# Side-chain replacements in a minibinder against a Sphingomonas histidine phosphatase

A site lined with arginines, histidines and acidic residues poses a problem of solvation: a binder must compensate for the water it strips from these groups. The target here, a histidine phosphatase family protein from Sphingomonas, presented such a site, built largely from loops.

Target sequence: MRVRSLTMFRHAKTEHDSPSGRDFDRVLAERGRRDATRMGDEFRALGLSWDLVLSSPARRAAQTANLAGLDPVYDERIYDASTGYLLAIVQETPSSVRRLMLVGHNPGFEQLAAMLAGLPLDMATGTAVELVLPVDDWAAVGKERGTLARMLRPKELG

Starting 70-residue minibinder: MEEYVRRRLEGLPLEEKKRAVYELFAEVPAMRLREREEFEWLKVIKKVFDGPDEEFKAVWDRFSDEHGWG

Predicted structure:
């Protein structure tokens, strides 16, 4: 049986306000920018890469993905997505993709990761969670429990 | 939302307001709201705090660093 890898990467720390007053335009704080860069450095140090990176277009998610060096494709459906909507996005992924990364938001990310892993997970800002899914095709994701292969948090990086 | 925050903050001296803001920041993530809705709470808390911007930012930075919220 072939496996698929899903990594869910929650955007890094933001400022308390927004330049426009709208949530969509909230930007990373200085700490968040450092954390996103450090997470990207860690991904490379571990030899991690993805065939497809889908990111929320909200500015904090886009900043996170870009500072981590991920070269994202933006998918508006990820912004403020429910767990069910995120699962549908994962299930629609082309079969040619073996390693998928999503960059986005809680509570949907935390809830989907916990559901797929079958255990509670806490995804603070900047956390990346990798799940190994026992499927030959993305459409089957969610039928069987996956395995939590990796959890990376910026505060745990030196 | 605003009435609740006012009951928690109005009339307090600055240092007690700062403690109450920190406690409010802890309450919002526990509601399991979408981040867009969390931001509405954050805007109301800042409005009612009505204190120096640097003091509010310091509480935000401390809480978000400690708890991974934001």
């Amino acid at each position: 049986m072939r496996v698929r890898s899903l990594t869910m990467f929650r955007h890094a720390k933001t400022e308390h306000d927004s330049p426009s007053g709208r949530d969509f335009d909230r930007v990373l704080a200085e700490r968040g920018r450092r954390d996103a860069t450090r997470m990207g450095d860690e991904f490379r140090a571990l030899g991690l890469s993805w065939d497809l990176v889908l990111s929320s277009p909200a500015r904090r998610a886009a900043q996170t993905a870009n500072l981590a060096g991920l070269d994202p494709v933006y998918d508006e459906r990820i912004y403020d997505a429910s767990t069910g909507y995120l699962l549908a996005i994962v299930q629609e992924t082309p079969s040619s993709v073996r390693r998928l990364m999503l960059v986005g938001h809680n509570p949907g990310f935390e809830q989907l990761a916990a559901m797929l892993a079958g255990l509670p997970l806490d995804m603070a800002t900047g956390t990346a969670v990798e799940l190994v899914l026992p499927v030959d095709d993305w459409a089957a994701v969610g039928k069987e429990r996956g395995t939590l292969a990796r959890m990376l948090r910026p505060k745990e990086l030196g | 939302m605003e009435e609740y925050v006012r009951r928690r903050l109005e009339g307090l001296p600055l240092e007690e307001k700062k403690r109450a803001v920190y406690e409010l920041f802890a309450e919002v993530p526990a509601m399991r709201l979408r981040e867009r809705e969390e931001f509405e709470w954050l805007k109301v808390i800042k409005k009612v705090f009505d204190g120096p911007d640097e003091e509010f930012k310091a509480v935000w930075d401390r809480f978000s660093d400690e708890h991974g919220w934001g």

All structures and binding effects were computed, and experiments might show something different. Each mutant was made from, and compared with, the incumbent, meaning the best design up to that point. All replacements were in the binder.

## K46->L, F56->E, G70->Q

The mutant carrying K46->L, F56->E and G70->Q was predicted to bind far more weakly. It could not be placed reliably on the target. In the incumbent, binder K46 and F56 lay against target H16, K46 paired with target D17, and the backbone of binder G70 hydrogen-bonded to target T14 and R26. Disturbing any of these could have contributed.

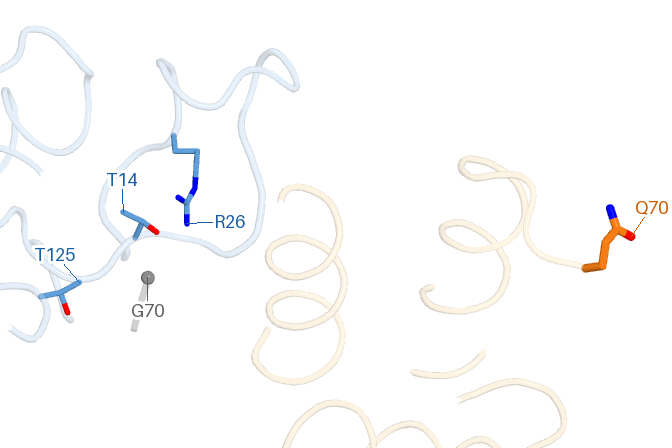
G70->Q, overlaid on the incumbent's pose near target T14, R26 and T125, with the old residue gray, the new orange and the target's residues blue. Dashes in these pictures mark polar contacts in a single prediction; the text counts only contacts that most of the models share.

## E35->S, R36->K, G68->I

The calculation strongly disfavored E35->S, R36->K and G68->I, and gave no dependable binding geometry. Binder E35 had formed salt bridges with target R10 and R60 and hydrogen bonds with target H11 and H105, a network that a short, neutral serine probably could not sustain. Also at risk were the pairing of binder R36 with target D80 and the backbone bonding of binder G68 to target T125.

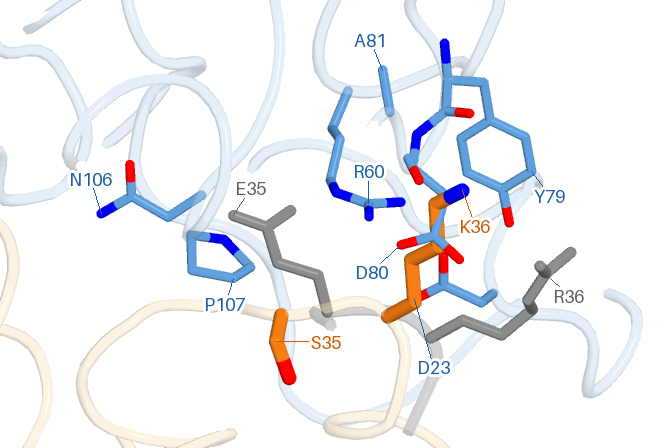
E35->S and R36->K, overlaid on the incumbent's pose near target D23, R60, D80 and N106.

## R19->A, R34->S, W60->Y

With R19->A, R34->S and W60->Y, predicted binding was greatly improved. In binder helix 4, Y60 preserved tryptophan's hydrogen bond to the target T14 backbone and its packing against target E15 and H16, while adding a hydrogen bond to target R26. Binder loop residue S34 hydrogen-bonded to target D80, where arginine had only rested against it. Binder position 19 had no persistent contact before or after. The new hydrogen bonds plausibly helped, although no replacement was isolated. This mutant became the incumbent.

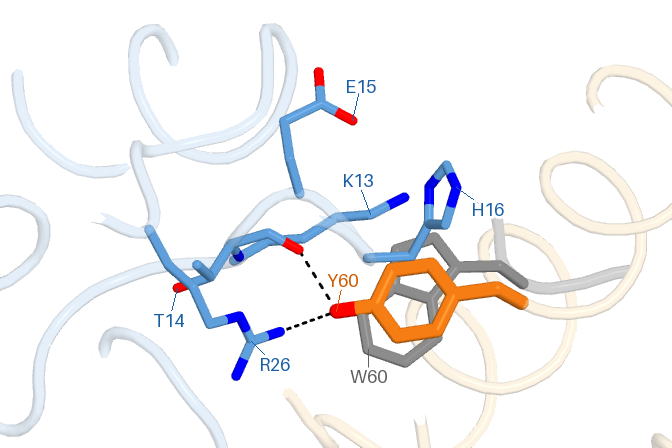
W60->Y beside target T14, E15, H16 and R26.

## L33->Y, F56->L, E66->D

Together, L33->Y, F56->L and E66->D were predicted to weaken binding. The smaller binder L56 only grazed target H16, and binder K46 lost its hold on that histidine, although binder D53 gained a hydrogen bond to it. Binder position 66 lost a backbone hydrogen bond to target K155, while position 33 stayed peripheral. Looser packing around the histidine was one possible cause.

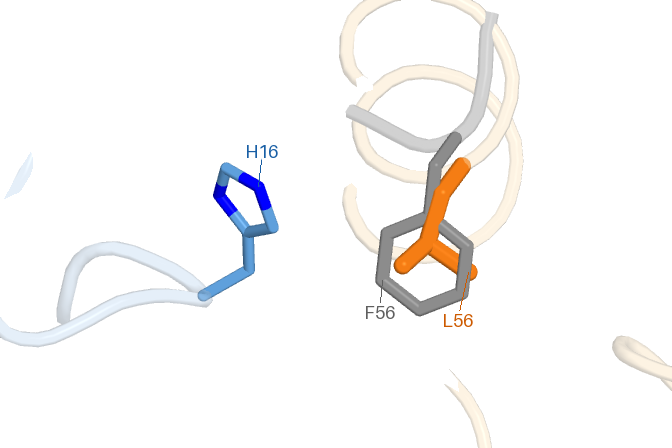
F56->L beside target H16.

## E35->D, F39->G, D65->E

Combining E35->D, F39->G and D65->E was predicted to impair binding severely, and the bound arrangement was uncertain. Aspartate kept the charge at binder position 35 but may have fallen short of the target arginines. Glycine, which tends to destabilize helices, removed a helix 3 ring that had covered target D17, S18, R22, D23 and R26. Binder D65 had paired with target K13 and R31.

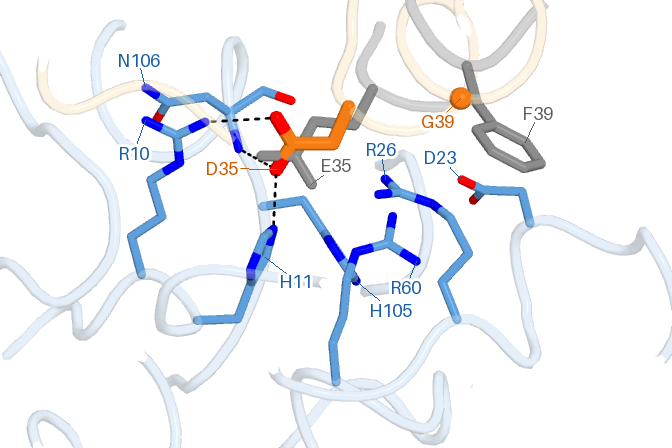
E35->D and F39->G near target R10, D23, R26, R60 and H105.

## P29->K, E37->S, D53->E

The P29->K, E37->S and D53->E mutant was predicted to bind more tightly. The longer binder E53 reached target H16 with a hydrogen bond, though it also approached the like charge of target D17. Binder positions 29 and 37 made no lasting target contact in either form, so any contribution from them was presumably indirect. All three replacements passed into the new incumbent.

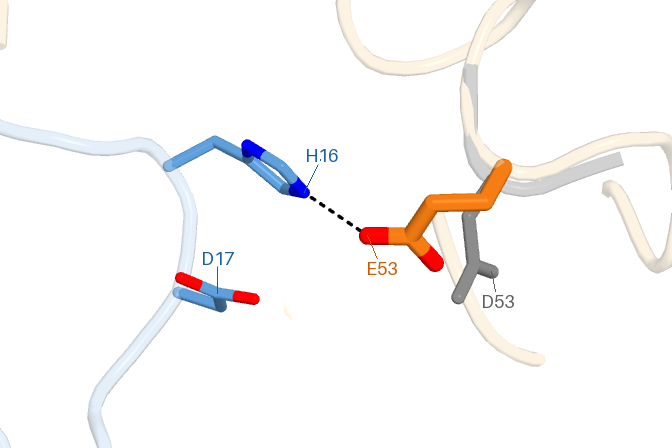
D53->E beside target H16 and D17.

## E35->M, L42->M, D61->L

Introducing E35->M, L42->M and D61->L sharply reduced predicted binding. Binder M35 settled against target Y79, D80 and H105, without the salt bridges to target R10 and R60. Binder L61 gave up the bridge to target K13, and binder M42 scarcely reached target H16. The lost charge pairs were a likely explanation.

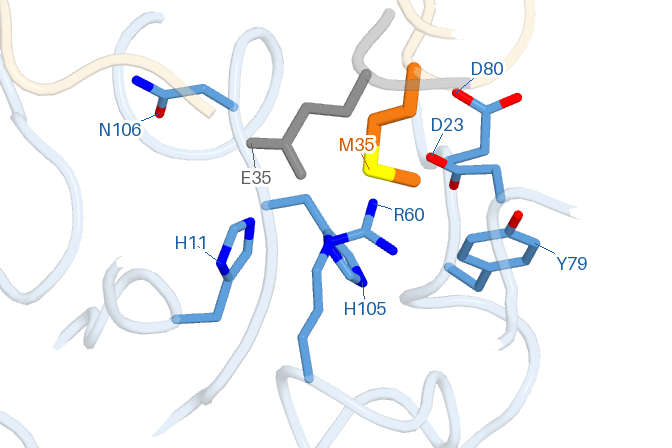
E35->M among target R60, Y79, D80 and H105.

## R32->A, L33->A, S34->N

After the loop replacements R32->A, L33->A and S34->N, predicted binding was essentially unchanged. The salt bridge from binder R32 to target E110 disappeared, and binder N34 touched target D80 without serine's hydrogen bond. New backbone hydrogen bonds from binder E35 and R36 to that aspartate may have compensated. The incumbent was retained.

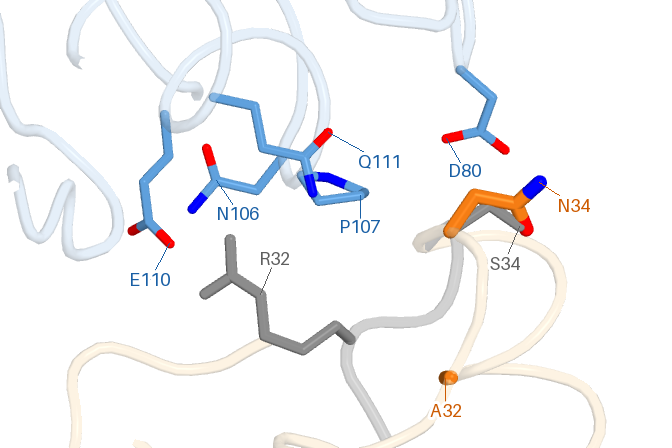
S34->N and R32->A near target D80, P107 and E110.

## R36->E, K46->R, G68->D

The set R36->E, K46->R and G68->D was heavily disfavored by the calculation. Binder E36 brought negative charge close to target D80, and binder R46 lost lysine's contacts with target H16 and D17. Binder D68 met target A124 and paired with target K155, but forfeited glycine's backbone bonds to target R10 and T125. The new salt bridge apparently could not offset these costs.

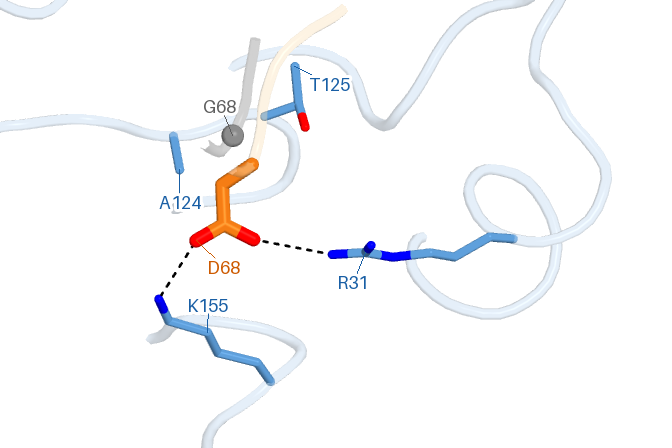
G68->D near target A124, T125 and K155.

## E35->K, R36->F, D65->N

A mutant with E35->K, R36->F and D65->N was predicted to bind more weakly. Binder K35 kept a hydrogen bond to the target N106 backbone but lost the arginine salt bridges, and binder F36 only brushed target D80. Binder N65 hydrogen-bonded to target K13, whereas aspartate had formed ion pairs with target K13 and R31. Removing acids from opposite a basic surface probably contributed.

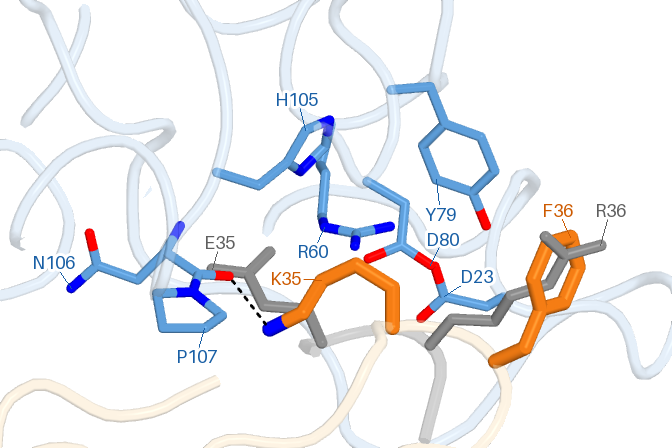
E35->K and R36->F near target R60, D80, H105 and N106.

## L33->I, R36->N, K57->M

L33->I, R36->N and K57->M left predicted binding about the same, and were not carried forward. Binder N36 still contacted target D23 and bonded through its backbone to target D80. Binder M57 lay against target H16 as lysine had, and binder I33 remained marginal. Positive charge thus seemed dispensable at binder positions 36 and 57.

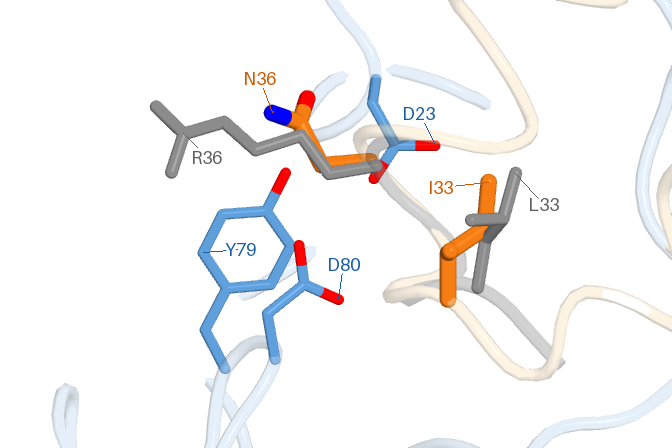
R36->N and L33->I with target D23, Y79 and D80.

## V21->A, S37->E, E53->D

The calculation was largely indifferent to V21->A, S37->E and E53->D, so the incumbent stood. Binder D53 lost both the hydrogen bond to target H16 and the close approach to target D17, while binder positions 21 and 37 stayed out of contact. Because two earlier replacements were reversed at no evident cost, P29->K may have mattered in the earlier gain. The contacts offered no explanation for that, and V21->A confounded the comparison.

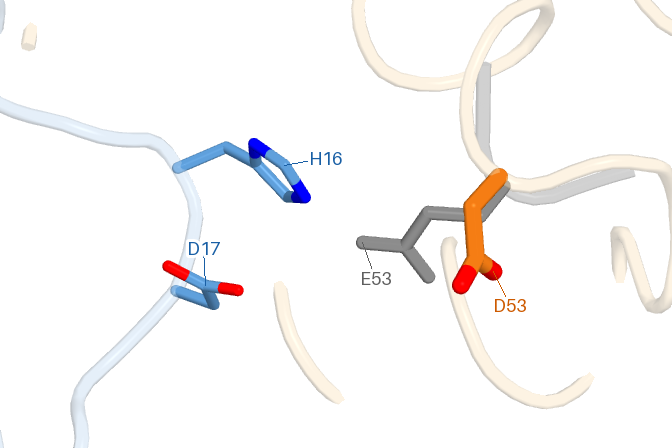
E53->D with target H16 and D17.

## R32->P, E35->M, R36->M

R32->P, E35->M and R36->M were jointly predicted to impair binding. Binder M35 again lacked the salt bridges to target R10 and R60, binder P32 lost target E110, and binder M36 retained only target D23. The backbone pairing of binder G70 with target T14 also lapsed. Methionine's nonpolar packing appeared a poor substitute for the glutamate network.

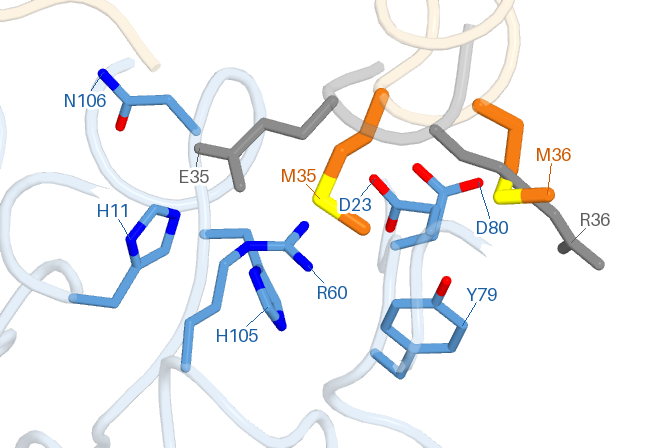
E35->M and R36->M near target D23, R60, D80 and H105.

## R36->Q, F39->V, K43->R

For R36->Q, F39->V and K43->R, predicted binding was reduced. Binder V39 reached target D23 and R26 but no longer D17, S18 or R22. Binder R43 lost the hydrogen bond to the target G21 backbone, and binder K46 disengaged from target H16. These losses seemingly outweighed the new contacts of binder Q36 with target Y79 and D80.

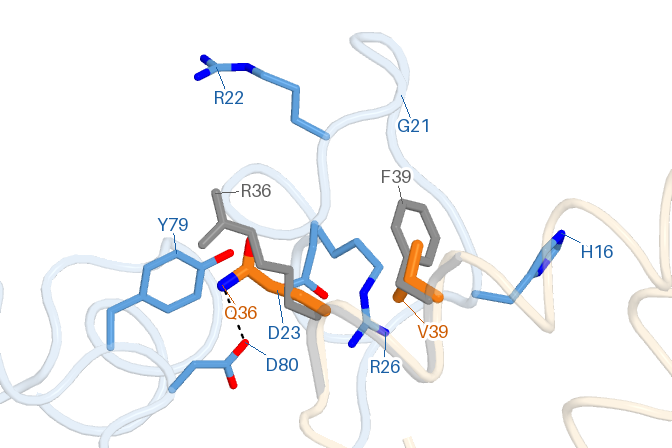
F39->V and R36->Q near target R22, D23, R26 and D80.

## E35->L, L42->A, D61->E

The combination of E35->L, L42->A and D61->E was predicted to weaken binding greatly. Binder L35, like methionine, lay against target Y79, D80 and H105 without pairing with the arginines. Binder A42 no longer reached target H16. Binder E61 touched target K13 but lost the salt bridge despite keeping its charge, suggesting that side-chain length mattered there.

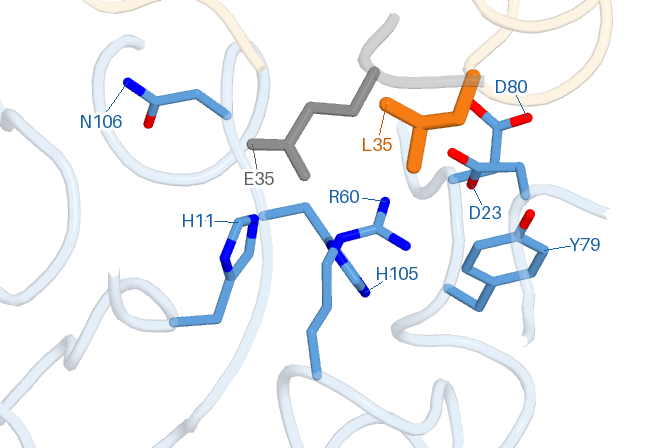
E35->L among target R60, Y79, D80 and H105.

## E35->R, F56->I, D65->E

With E35->R, F56->I and D65->E, the mutant was predicted to bind much more weakly. Binder R35 could not pair with target R10 or R60, binder I56 and L42 both lost target H16, and binder E65 bridged to target R31 but no longer to target K13. The penalty probably reflected damage in several regions at once.

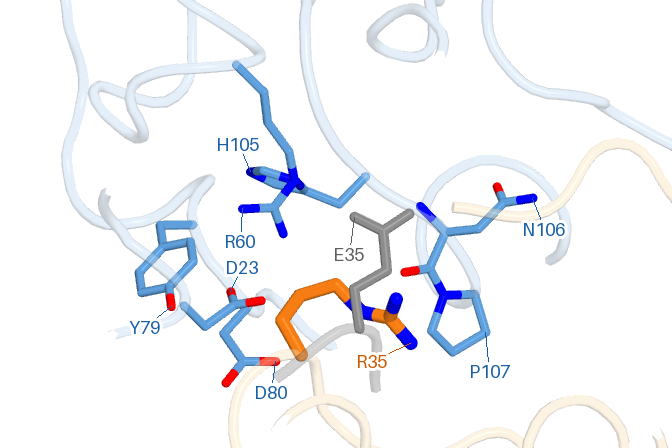
E35->R among target R60, D80, H105 and N106.

## The resulting design and what the predictions favored

The best design carried R19->A, P29->K, R34->S, E37->S, D53->E and W60->Y. It was predicted to bind far more tightly than the starting design, with a confidently modelled interface.

Final sequence: MEEYVRRRLEGLPLEEKKAAVYELFAEVKAMRLSERSEFEWLKVIKKVFDGPEEEFKAVYDRFSDEHGWG

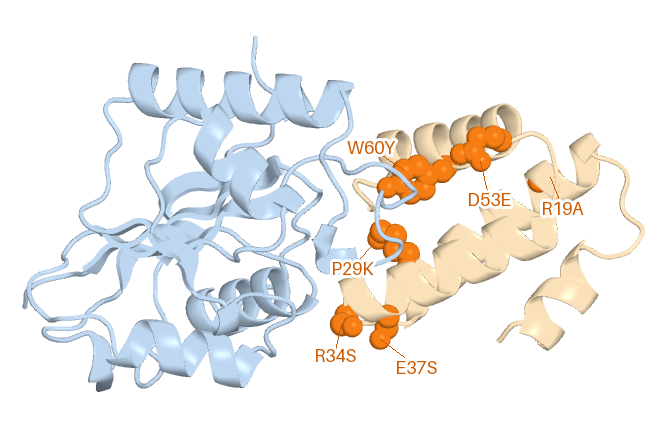
The whole final complex, with the target pale blue, the binder pale orange and side chains differing from the start as orange spheres.

The predictions most consistently favored glutamate at binder position 35, where it engaged target R10, R60, H11, H105 and N106. Every mutant with a shorter, hydrophobic or basic residue there was disfavored, although each also carried other replacements.

Along the target loops, the calculation preferred binders with a broad aromatic ring at 39, lysines at 43 and 46, and L42 and F56 against target H16. The largest predicted gain came with hydroxyl-bearing binder Y60 and S34, bonded to target R26 and D80 respectively. Favored binders also kept aspartates at 61 and 65 opposite target K13 and R31, and glycines at 68 and 70 for backbone hydrogen bonding.

Binder positions 32, 33, 34, 36, 53 and 57 tolerated some variation. Within the limits of grouped replacements, the predictions argued against removing or resizing the acids that met basic target residues, trimming the side chains that covered the loops, replacing the glycines near the binder's C-terminus, or placing an acid at binder position 36 beside target D80.